Shaping an antibody against TonB

The starting design is an antibody Fv that sits across strands and neighbouring loops of the energy transducer TonB from Desulfovibrio sp. All structures and binding changes here are computed predictions, not observations.

Starting design: VH: QVQLVQSGAEVKKPGSSVKVSCKASGGTFSKYGISWVRQAPGQGLEWMGGISPKLGLTNYAQKFQGRVTITADESTSTAYMELSSLRSEDTAVYYCARGRRITFYDAFAVWGQGTTVTVSS VL: QSVLTQPPSVSEAPRQRVTISCSGSSSNIGNSEVNWYQQLPGKAPKLLIYYDDRRASGVSDRFSGSKSGTSASLAISGLQSEDEADYYCAALDHSLNAAVFGGGTQLTVL

Target: MEAPDTTVGGGGLNDVYMGQVMLAVRPNWSFTSATRLNLVCVVRVKVNLQGEVEKVDVTQSSGNAQYDSSAANAIWRTSRAGAFPPPPSEQYTELDLVFTLNELMGR

This is the structural model for those sequences.
């Protein structure tokens, strides 16, 4: 029915699978900027039942193209490394991942 | 079963403002995005903007930027849309709608009943 | 001027099949999911199809959606008089950072 939503940026988890996804993705994320803005983007991810990412789409831009790209790239890197957790069911094959800069930076 | 109940019809003079409310019942308010869509008489649907209370984000269609303000009050499960500097072209039915996702751009599964705003001198 | 282009009207006989087209661009339909709404006269819109081809809860399997490239289509089979309504496609437009609707299609069942 609905794809699960999640808030990402440190430790807020909506369910077990979404937590596993962000734990796998975060090490592949990097962003170098002096900005003090708390940038937020939302990235829609299509993934098959084997954990292979098929589509990555920034559905809510942060207003910062480099930040948006950093989020999308983190997801692709995770998939290419074979580290994206396989979804437990078809309900988890379309995900919304929230990239909150302050949470990702630990601030 | 989620319902969105909007405030009643309004008649306004040009140059004034209107604030329409949208109260959610029967579900979690802050988890989903709320959008505002209007429809002028005999015309199509037009997205005005939306709010994601959980993310603390709002966005507005460029046409309404500077005239529209969308807010939410989680304690009353109510979203608001305020449109200022009204003119006759703003005569329309204003709908609130709730999506199925944390953002506010798509899959509007629940709609309010609509609020008619008439702008006349 | 709507960002998504729909025919202003379509008509077809009862029990027949009709399609309603929706034409967009790479900034919207080409890179985001399409939703379809039905609006009966005097009523609020109702979600029919989301994520290109998924039916909303309670929507008859006579309604189906599809997408190819920058165009989408809503098909309605077994037409009934109750299907007379306005139909709107919608999508996120990445260039405008906004939801965009088609101009709407009035369906008449003759």
């Amino acid at each position: 029915m609905e794809a699960p939503d999640t808030t990402v940026g440190g430790g807020g988890l909506n369910d077990v699978y979404m937590g596993q996804v962000m734990l796998a993705v975060r090490p592949n994320w990097s962003f170098t900027s002096a900005t003090r803005l708390n940038l937020v983007c939302v990235v829609r991810v299509k993934v098959n039942l084997q954990g292979e990412v098929e589509k990555v789409d920034v559905t809510q831009s942060s207003g910062n193209a480099q930040y948006d790209s950093s989020a999308a790239n983190a997801i692709w890197r995770t998939s290419r490394a074979g580290a994206f957790p396989p979804p437990p069911s078809e309900q988890y094959t379309e995900l919304d991942l929230v990239f909150t800069l302050n949470e990702l930076m630990g601030r | 079963q989620v319902q969105l109940v909007q405030s009643g019809a309004e008649v306004k003079k040009p140059g004034s403002s209107v604030k329409v409310s949208c109260k959610a019942s029967g579900g979690t308010f802050s988890k989903y995005g709320i959008s505002w869509v209007r429809q002028a008489p005999g015309q199509g649907l037009e997205w005005m903007g939306g709010i994601s209370p959980k993310l603390g984000l709002t966005n507005y269609a460029q046409k309404f930027q500077g005239r529209v303000t969308i807010t939410a009050d989680e304690s009353t499960s109510t979203a608001y849309m305020e449109l200022s500097s009204l003119r006759s072209e703003d005569t329309a039915v204003y709908y609130c709608a709730r999506g199925r996702r944390i953002t506010f751009y798509d899959a509007f599964a629940v709609w309010g009943q609509g609020t008619t705003v008439t702008v006349s001198s | 001027q709507s960002v998504l282009t729909q025919p202003p009207s379509v008509s077809e006989a009862p029990r027949q099949r009709v399609t309603i087209s929706c034409s967009g661009s790479s900034s919207n339909i080409g890179n985001s999911e399409v939703n379809w709404y039905q609006q009966l006269p005097g009523k609020a819109p109702k979600l029919l199809i989301y994520y290109d081809d998924r039916r909303a809860s309670g929507v008859s399997d006579r309604f189906s959606g599809s997408k190819s490239g920058t165009s989408a289509s809503l098909a309605i089979s077994g037409l009934q008089s109750e299907d007379e309504a306005d139909y709107y496609c919608a999508a996120l437009d990445h260039s405008l950072n906004a939801a965009v609707f088609g101009g709407g299609t009035q369906l008449t069942v003759l």

Binder residues carry H: (heavy chain) or L: (light chain), numbered sequentially along each chain; target residues have no prefix. H:L55, H:L57 and H:T103 rest against the target's V98, V40 and V42 respectively, and H:Y105 hydrogen bonds to Q60. Salt bridges join H:R100 to E2, H:R101 to D96 and L:E33 to R44. Each design is compared with its parent, the best design so far.

Does the variant with L:N31D and L:L92D hold the target more tightly? Seemingly not; its predicted grip loosens greatly. In the parent, L:N31 in CDR-L1 grazes K55 and D57, and L:L92 in CDR-L3 lies against T59. The variant cannot be placed reliably. Repulsion from D57 or lost packing could be responsible, but neither substitution is isolated.

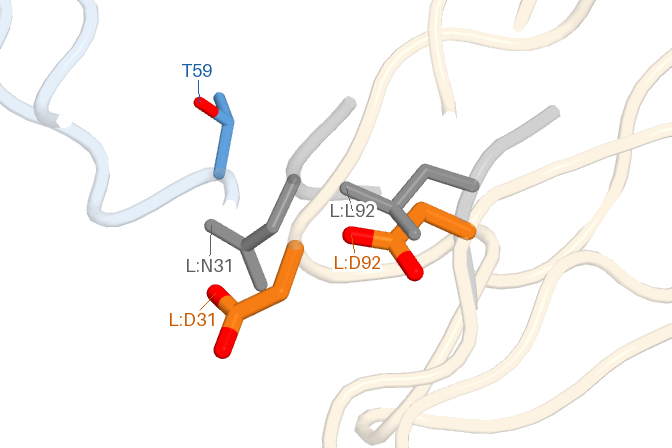
L:N31D and L:L92D with target T59, showing old side chains in gray, new ones in orange and target residues in blue. Here and below, any dashes link polar atoms that lie close in one sampled model; a bond that most other predictions lack is treated as absent in the text.

In what direction, if any, would L:E33D move binding? Upward, in the prediction. The CDR-L1 glutamate pairs with R44, whereas aspartate pairs with both R44 and K55. The charge is unchanged, so the shorter side chain probably places it better between these basic residues. This design becomes the parent.

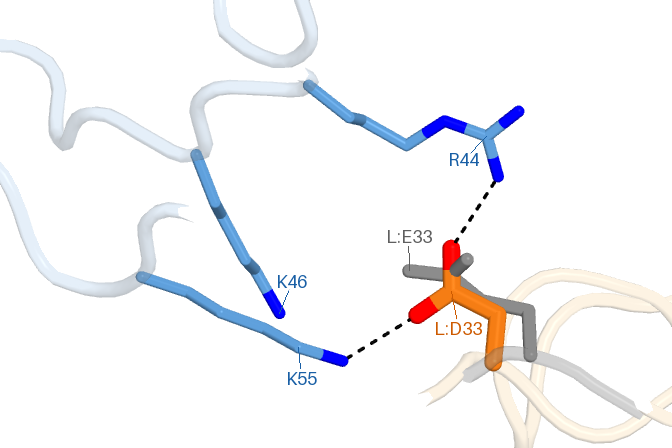
L:E33D with target R44, K46 and K55.

Could L:D33L give the binder a tighter hold? No, a far looser hold is predicted. Leucine cannot form the aspartate's salt bridges to R44 and K55. That loss is a likely cause, though no dependable pose emerges to confirm it.

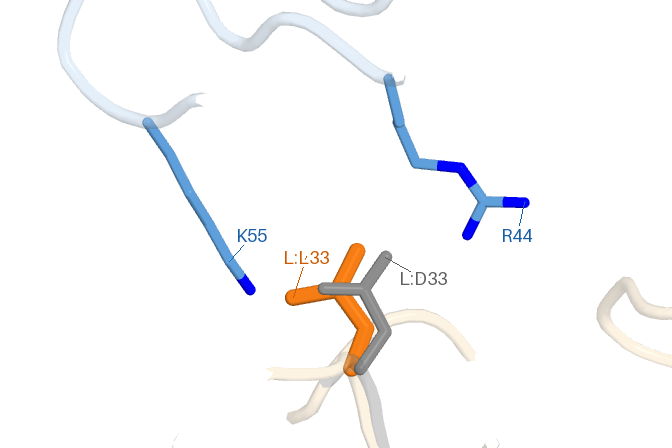
L:D33L laid onto the parent's pose, with target R44 and K55.

Does the H:K31R variant hold on more tightly? Seemingly not; its modelled grip stays similar. Lysine in CDR-H1 already forms a salt bridge with D5. Arginine keeps it and adds packing there, while L:Y51 settles against R44, but these contacts bring no clear benefit. The parent stays.

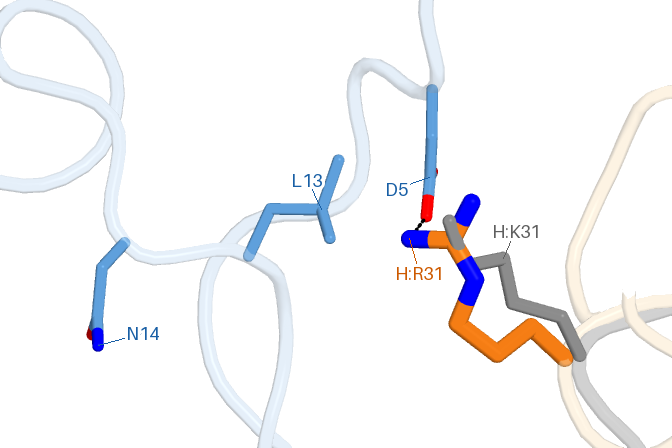
H:K31R with target D5, L13 and N14.

Which way, if any, would H:R101N with L:S32L move binding? Sharply downward, by prediction. H:R101 in CDR-H3 bridges to D96 and lies against both D96 and the like-charged R44, while L:S32 in CDR-L1 only brushes K55 and D57. The variant's placement is uncertain. Losing the salt bridge may hurt, as may putting a greasy leucine beside charged residues.

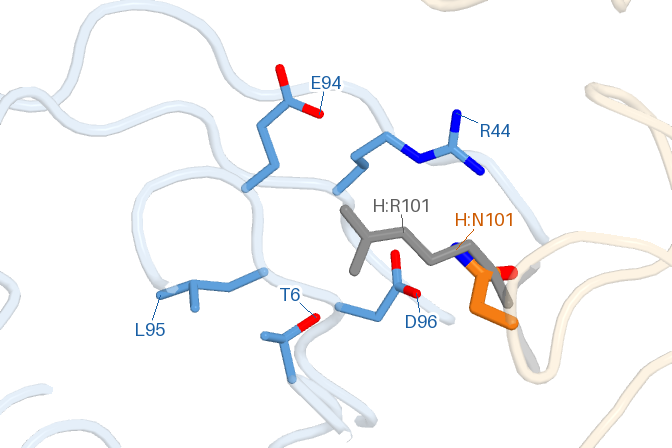
H:R101N laid onto the parent's pose, with target residues including R44, E94 and D96.

Could L:D33Y tighten the hold? No, the computed hold is looser. Tyrosine gives up the bridges to R44 and K55 for packing and a hydrogen bond with E94. Elsewhere, L:Y51 gains a hydrogen bond to R44, and contacts around Q60 reshuffle. Together with the leucine result, this suggests that the position needs a negative charge.

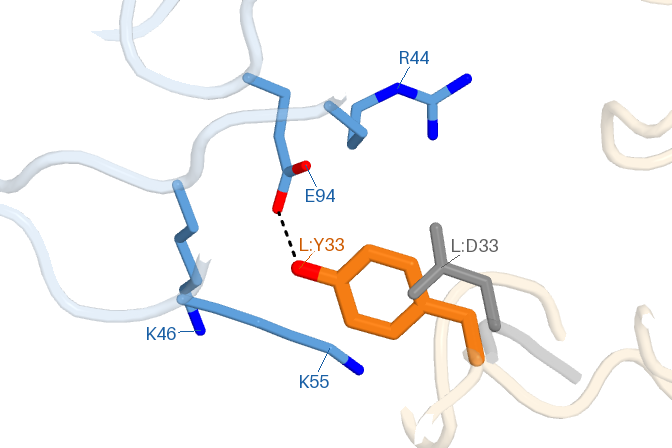
L:D33Y with target R44, K46, K55 and E94.

Does the L:D52H variant grip more tightly? Seemingly not; its predicted grip is much weaker. The CDR-L2 aspartate has no lasting target contact, and histidine merely skims K46. However, L:D33 loses its bridge to K55 and H:Y105 its hydrogen bond to Q60, while H:F104 comes against Q60. The aspartate may help indirectly, supporting the loop or offsetting nearby positive charge; its own contacts do not explain so large a drop.

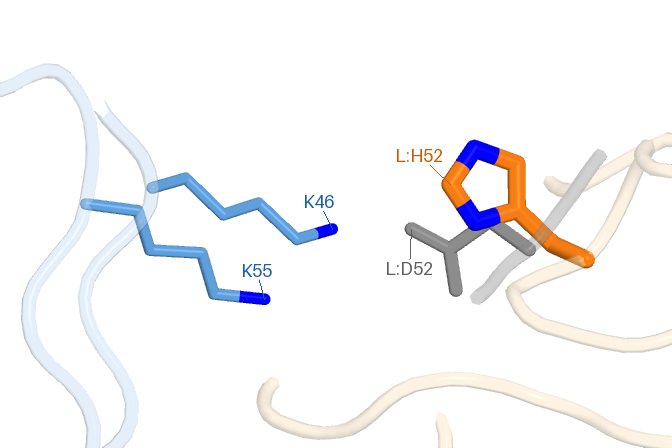
L:D52H with target K46 and K55.

In what direction, if any, would L:H94K move binding? Upward, as modelled. In CDR-L3, histidine's hydrogen bond to D57 becomes a lysine salt bridge, plausibly a better match for that acid. The pose also shifts, so the gain may not be purely local: among other changes, H:T103 and H:F104 meet Q60, while H:D106 loses a bridge to R44. This design is the new parent.

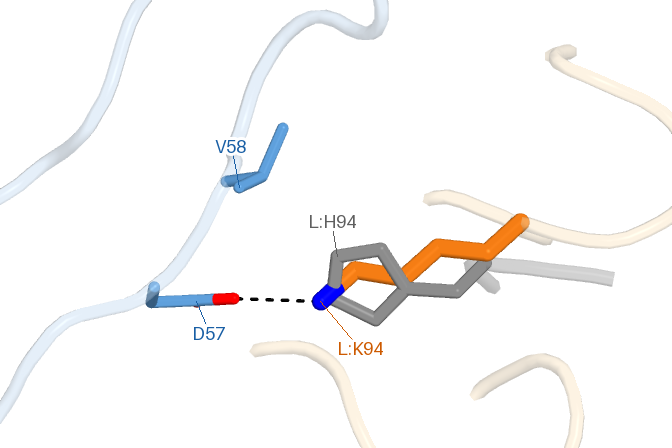
L:H94K with target D57 and V58.

Could L:R54K with L:K94H give a tighter hold? No, a looser one is expected. L:R54 in CDR-L2 bridges to E94 despite lying near the positive R44 and K46, whereas lysine hardly reaches E94. Restoring histidine returns the D57 salt bridge to a hydrogen bond. Either loss could matter, and contacts gained elsewhere with E94 and R44 apparently do not compensate.

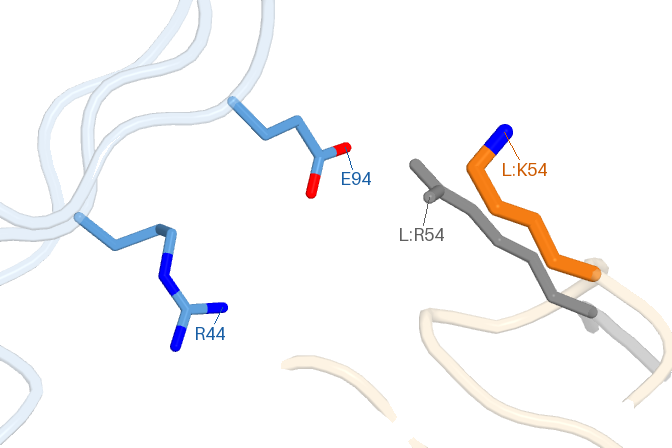
L:R54K with target R44 and E94.

Does the H:L57F variant hold on more tightly? Seemingly not; its computed grip loosens. Leucine in CDR-H2 rests on V40, and phenylalanine touches both V40 and Q60. The contacts do not explain the decline, though the rigid ring may fit this surface less comfortably.

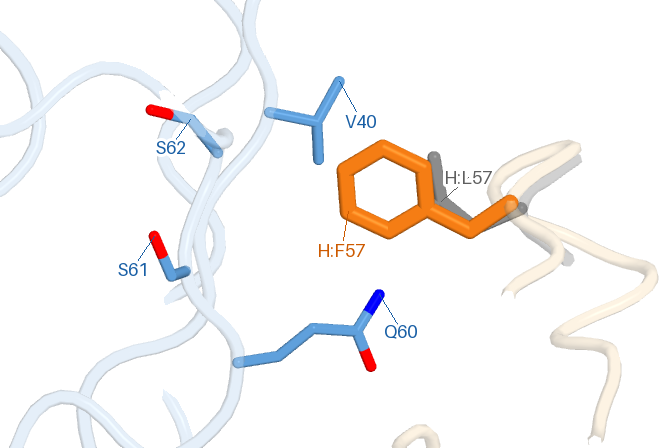
H:L57F with target V40, Q60, S61 and S62.

Which way, if any, would H:Y105L with L:L92H move binding? Downward, in the prediction. The CDR-H3 tyrosine lies against Q60, but its leucine replacement only grazes T59. Histidine preserves the packing of L:L92 on T59. Meanwhile, R44 exchanges its salt bridge with L:D33 for one with H:D106. That exchange or the lost Q60 contact may be costly, but neither substitution can be singled out.

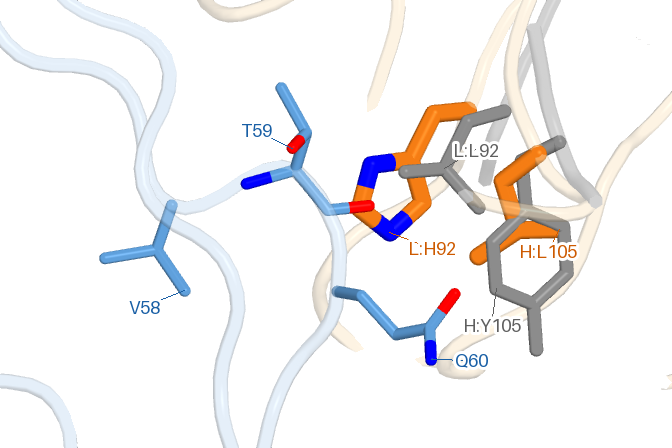
L:L92H and H:Y105L with target V58, T59 and Q60.

Could H:K31R with H:F104T give the binder a tighter hold? Yes, a tighter hold is predicted. In this parent H:K31 scarcely meets D5; arginine packs and forms a salt bridge there, and hydrogen bonds to the A3 backbone. In CDR-H3, threonine keeps phenylalanine's packing on Q60 and adds side-chain and backbone hydrogen bonds, which suit glutamine's polar amide, although H:Y105 loses its packing there. The earlier neutral result for H:K31R points tentatively to threonine. Both substitutions carry forward.

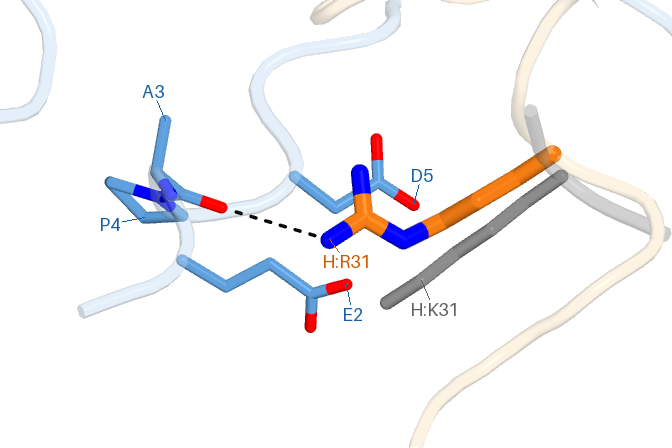
H:K31R with target E2, A3, P4 and D5.

Does the variant with H:R31N and H:L57R grip more tightly? Seemingly not; its modelled grip loosens. Asparagine loses the contacts with A3 and D5. H:R57 replaces leucine's packing on V40 and Q60 with a hydrogen bond to the V40 backbone. H:L55 gains contact with V42 and Q60, but H:T104 no longer nestles against Q60. Either substitution could account for the decline.

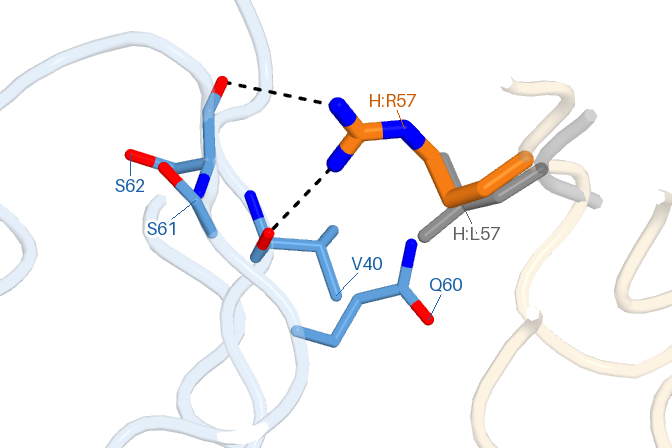
H:L57R with target V40, Q60, S61 and S62.

In what direction, if any, would H:Y32S move binding? No direction; predicted binding stays about level. The CDR-H1 tyrosine leans on E2, while serine makes no persistent contact. This packing near the start of the target chain appears dispensable, and the parent is kept.

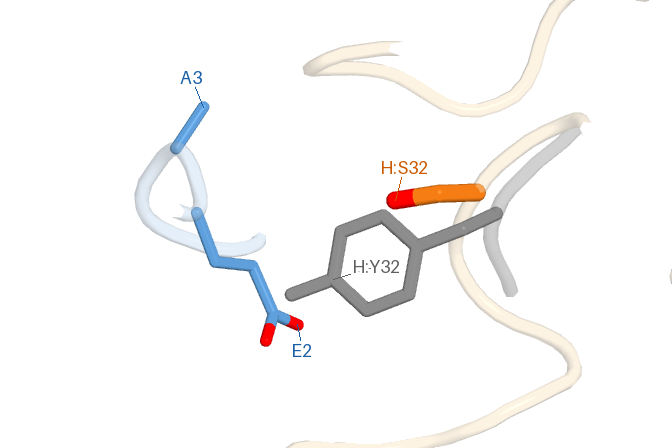
H:Y32S with target E2 and A3.

Could L:R54K alone tighten the hold? No, the computed hold stays similar, and the parent remains. Lysine loses the bridge to E94 but also the close approach to the like-charged K46, and these effects may cancel. This suggests that L:K94H drove the decline when the two came together.

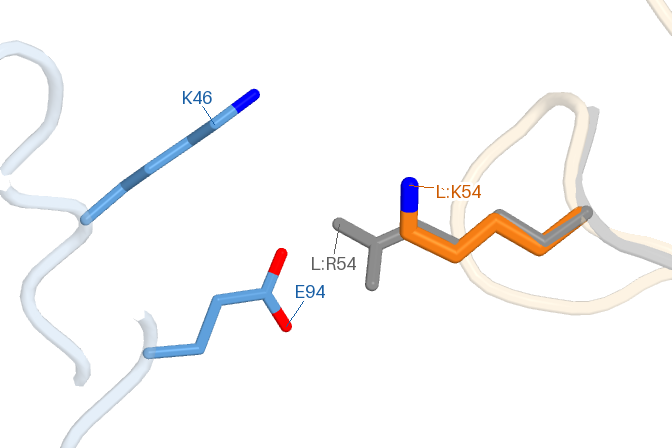
L:R54K with target K46 and E94.

Does the H:R31K variant hold on more tightly? Seemingly not; its predicted grip stays similar. Lysine still touches D5, without the salt bridge or the hydrogen bond to A3. Since the earlier paired gain survives this reversal, H:F104T is its likely source. The parent keeps arginine.

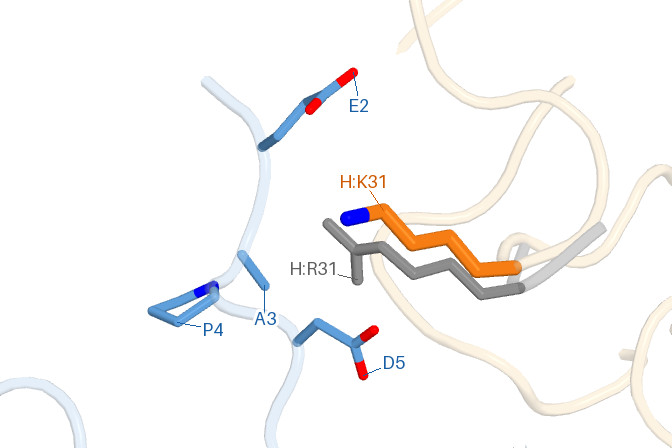
H:R31K with target E2, A3, P4 and D5.

The best design overall carries L:E33D, L:H94K, H:K31R and H:F104T. It has a confidently modelled interface and is predicted to bind far better than the start.

Final design: VH: QVQLVQSGAEVKKPGSSVKVSCKASGGTFSRYGISWVRQAPGQGLEWMGGISPKLGLTNYAQKFQGRVTITADESTSTAYMELSSLRSEDTAVYYCARGRRITTYDAFAVWGQGTTVTVSS VL: QSVLTQPPSVSEAPRQRVTISCSGSSSNIGNSDVNWYQQLPGKAPKLLIYYDDRRASGVSDRFSGSKSGTSASLAISGLQSEDEADYYCAALDKSLNAAVFGGGTQLTVL

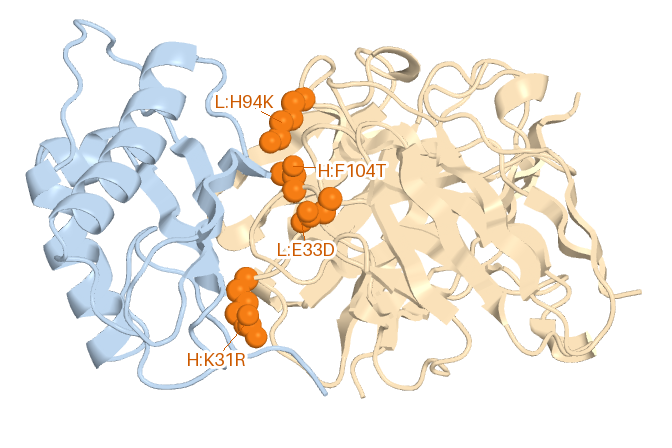
The final complex, with the target in pale blue, the binder in pale orange and side chains that differ from the start as orange spheres.

Against this target, the predictions favor well-placed complementary charges: a short acid, L:D33, for R44 and K55, and a positive side chain, L:K94, for D57. They also favor the small, polar H:T104 for hydrogen bonding to Q60, and leucine over phenylalanine at H:L57, against V40. H:R101, which bridges to E94 and D96 in the final design, looks worth keeping, though it is never changed alone. H:L55 on V98 and H:T103 on V42 supply further packing, untested by substitution.

H:R31 and L:R54 tolerate lysine, and H:Y32 tolerates serine. The predictions argue against replacing L:D33 with an uncharged side chain, or L:D52 with histidine, even though L:D52 has no steady contact with the target.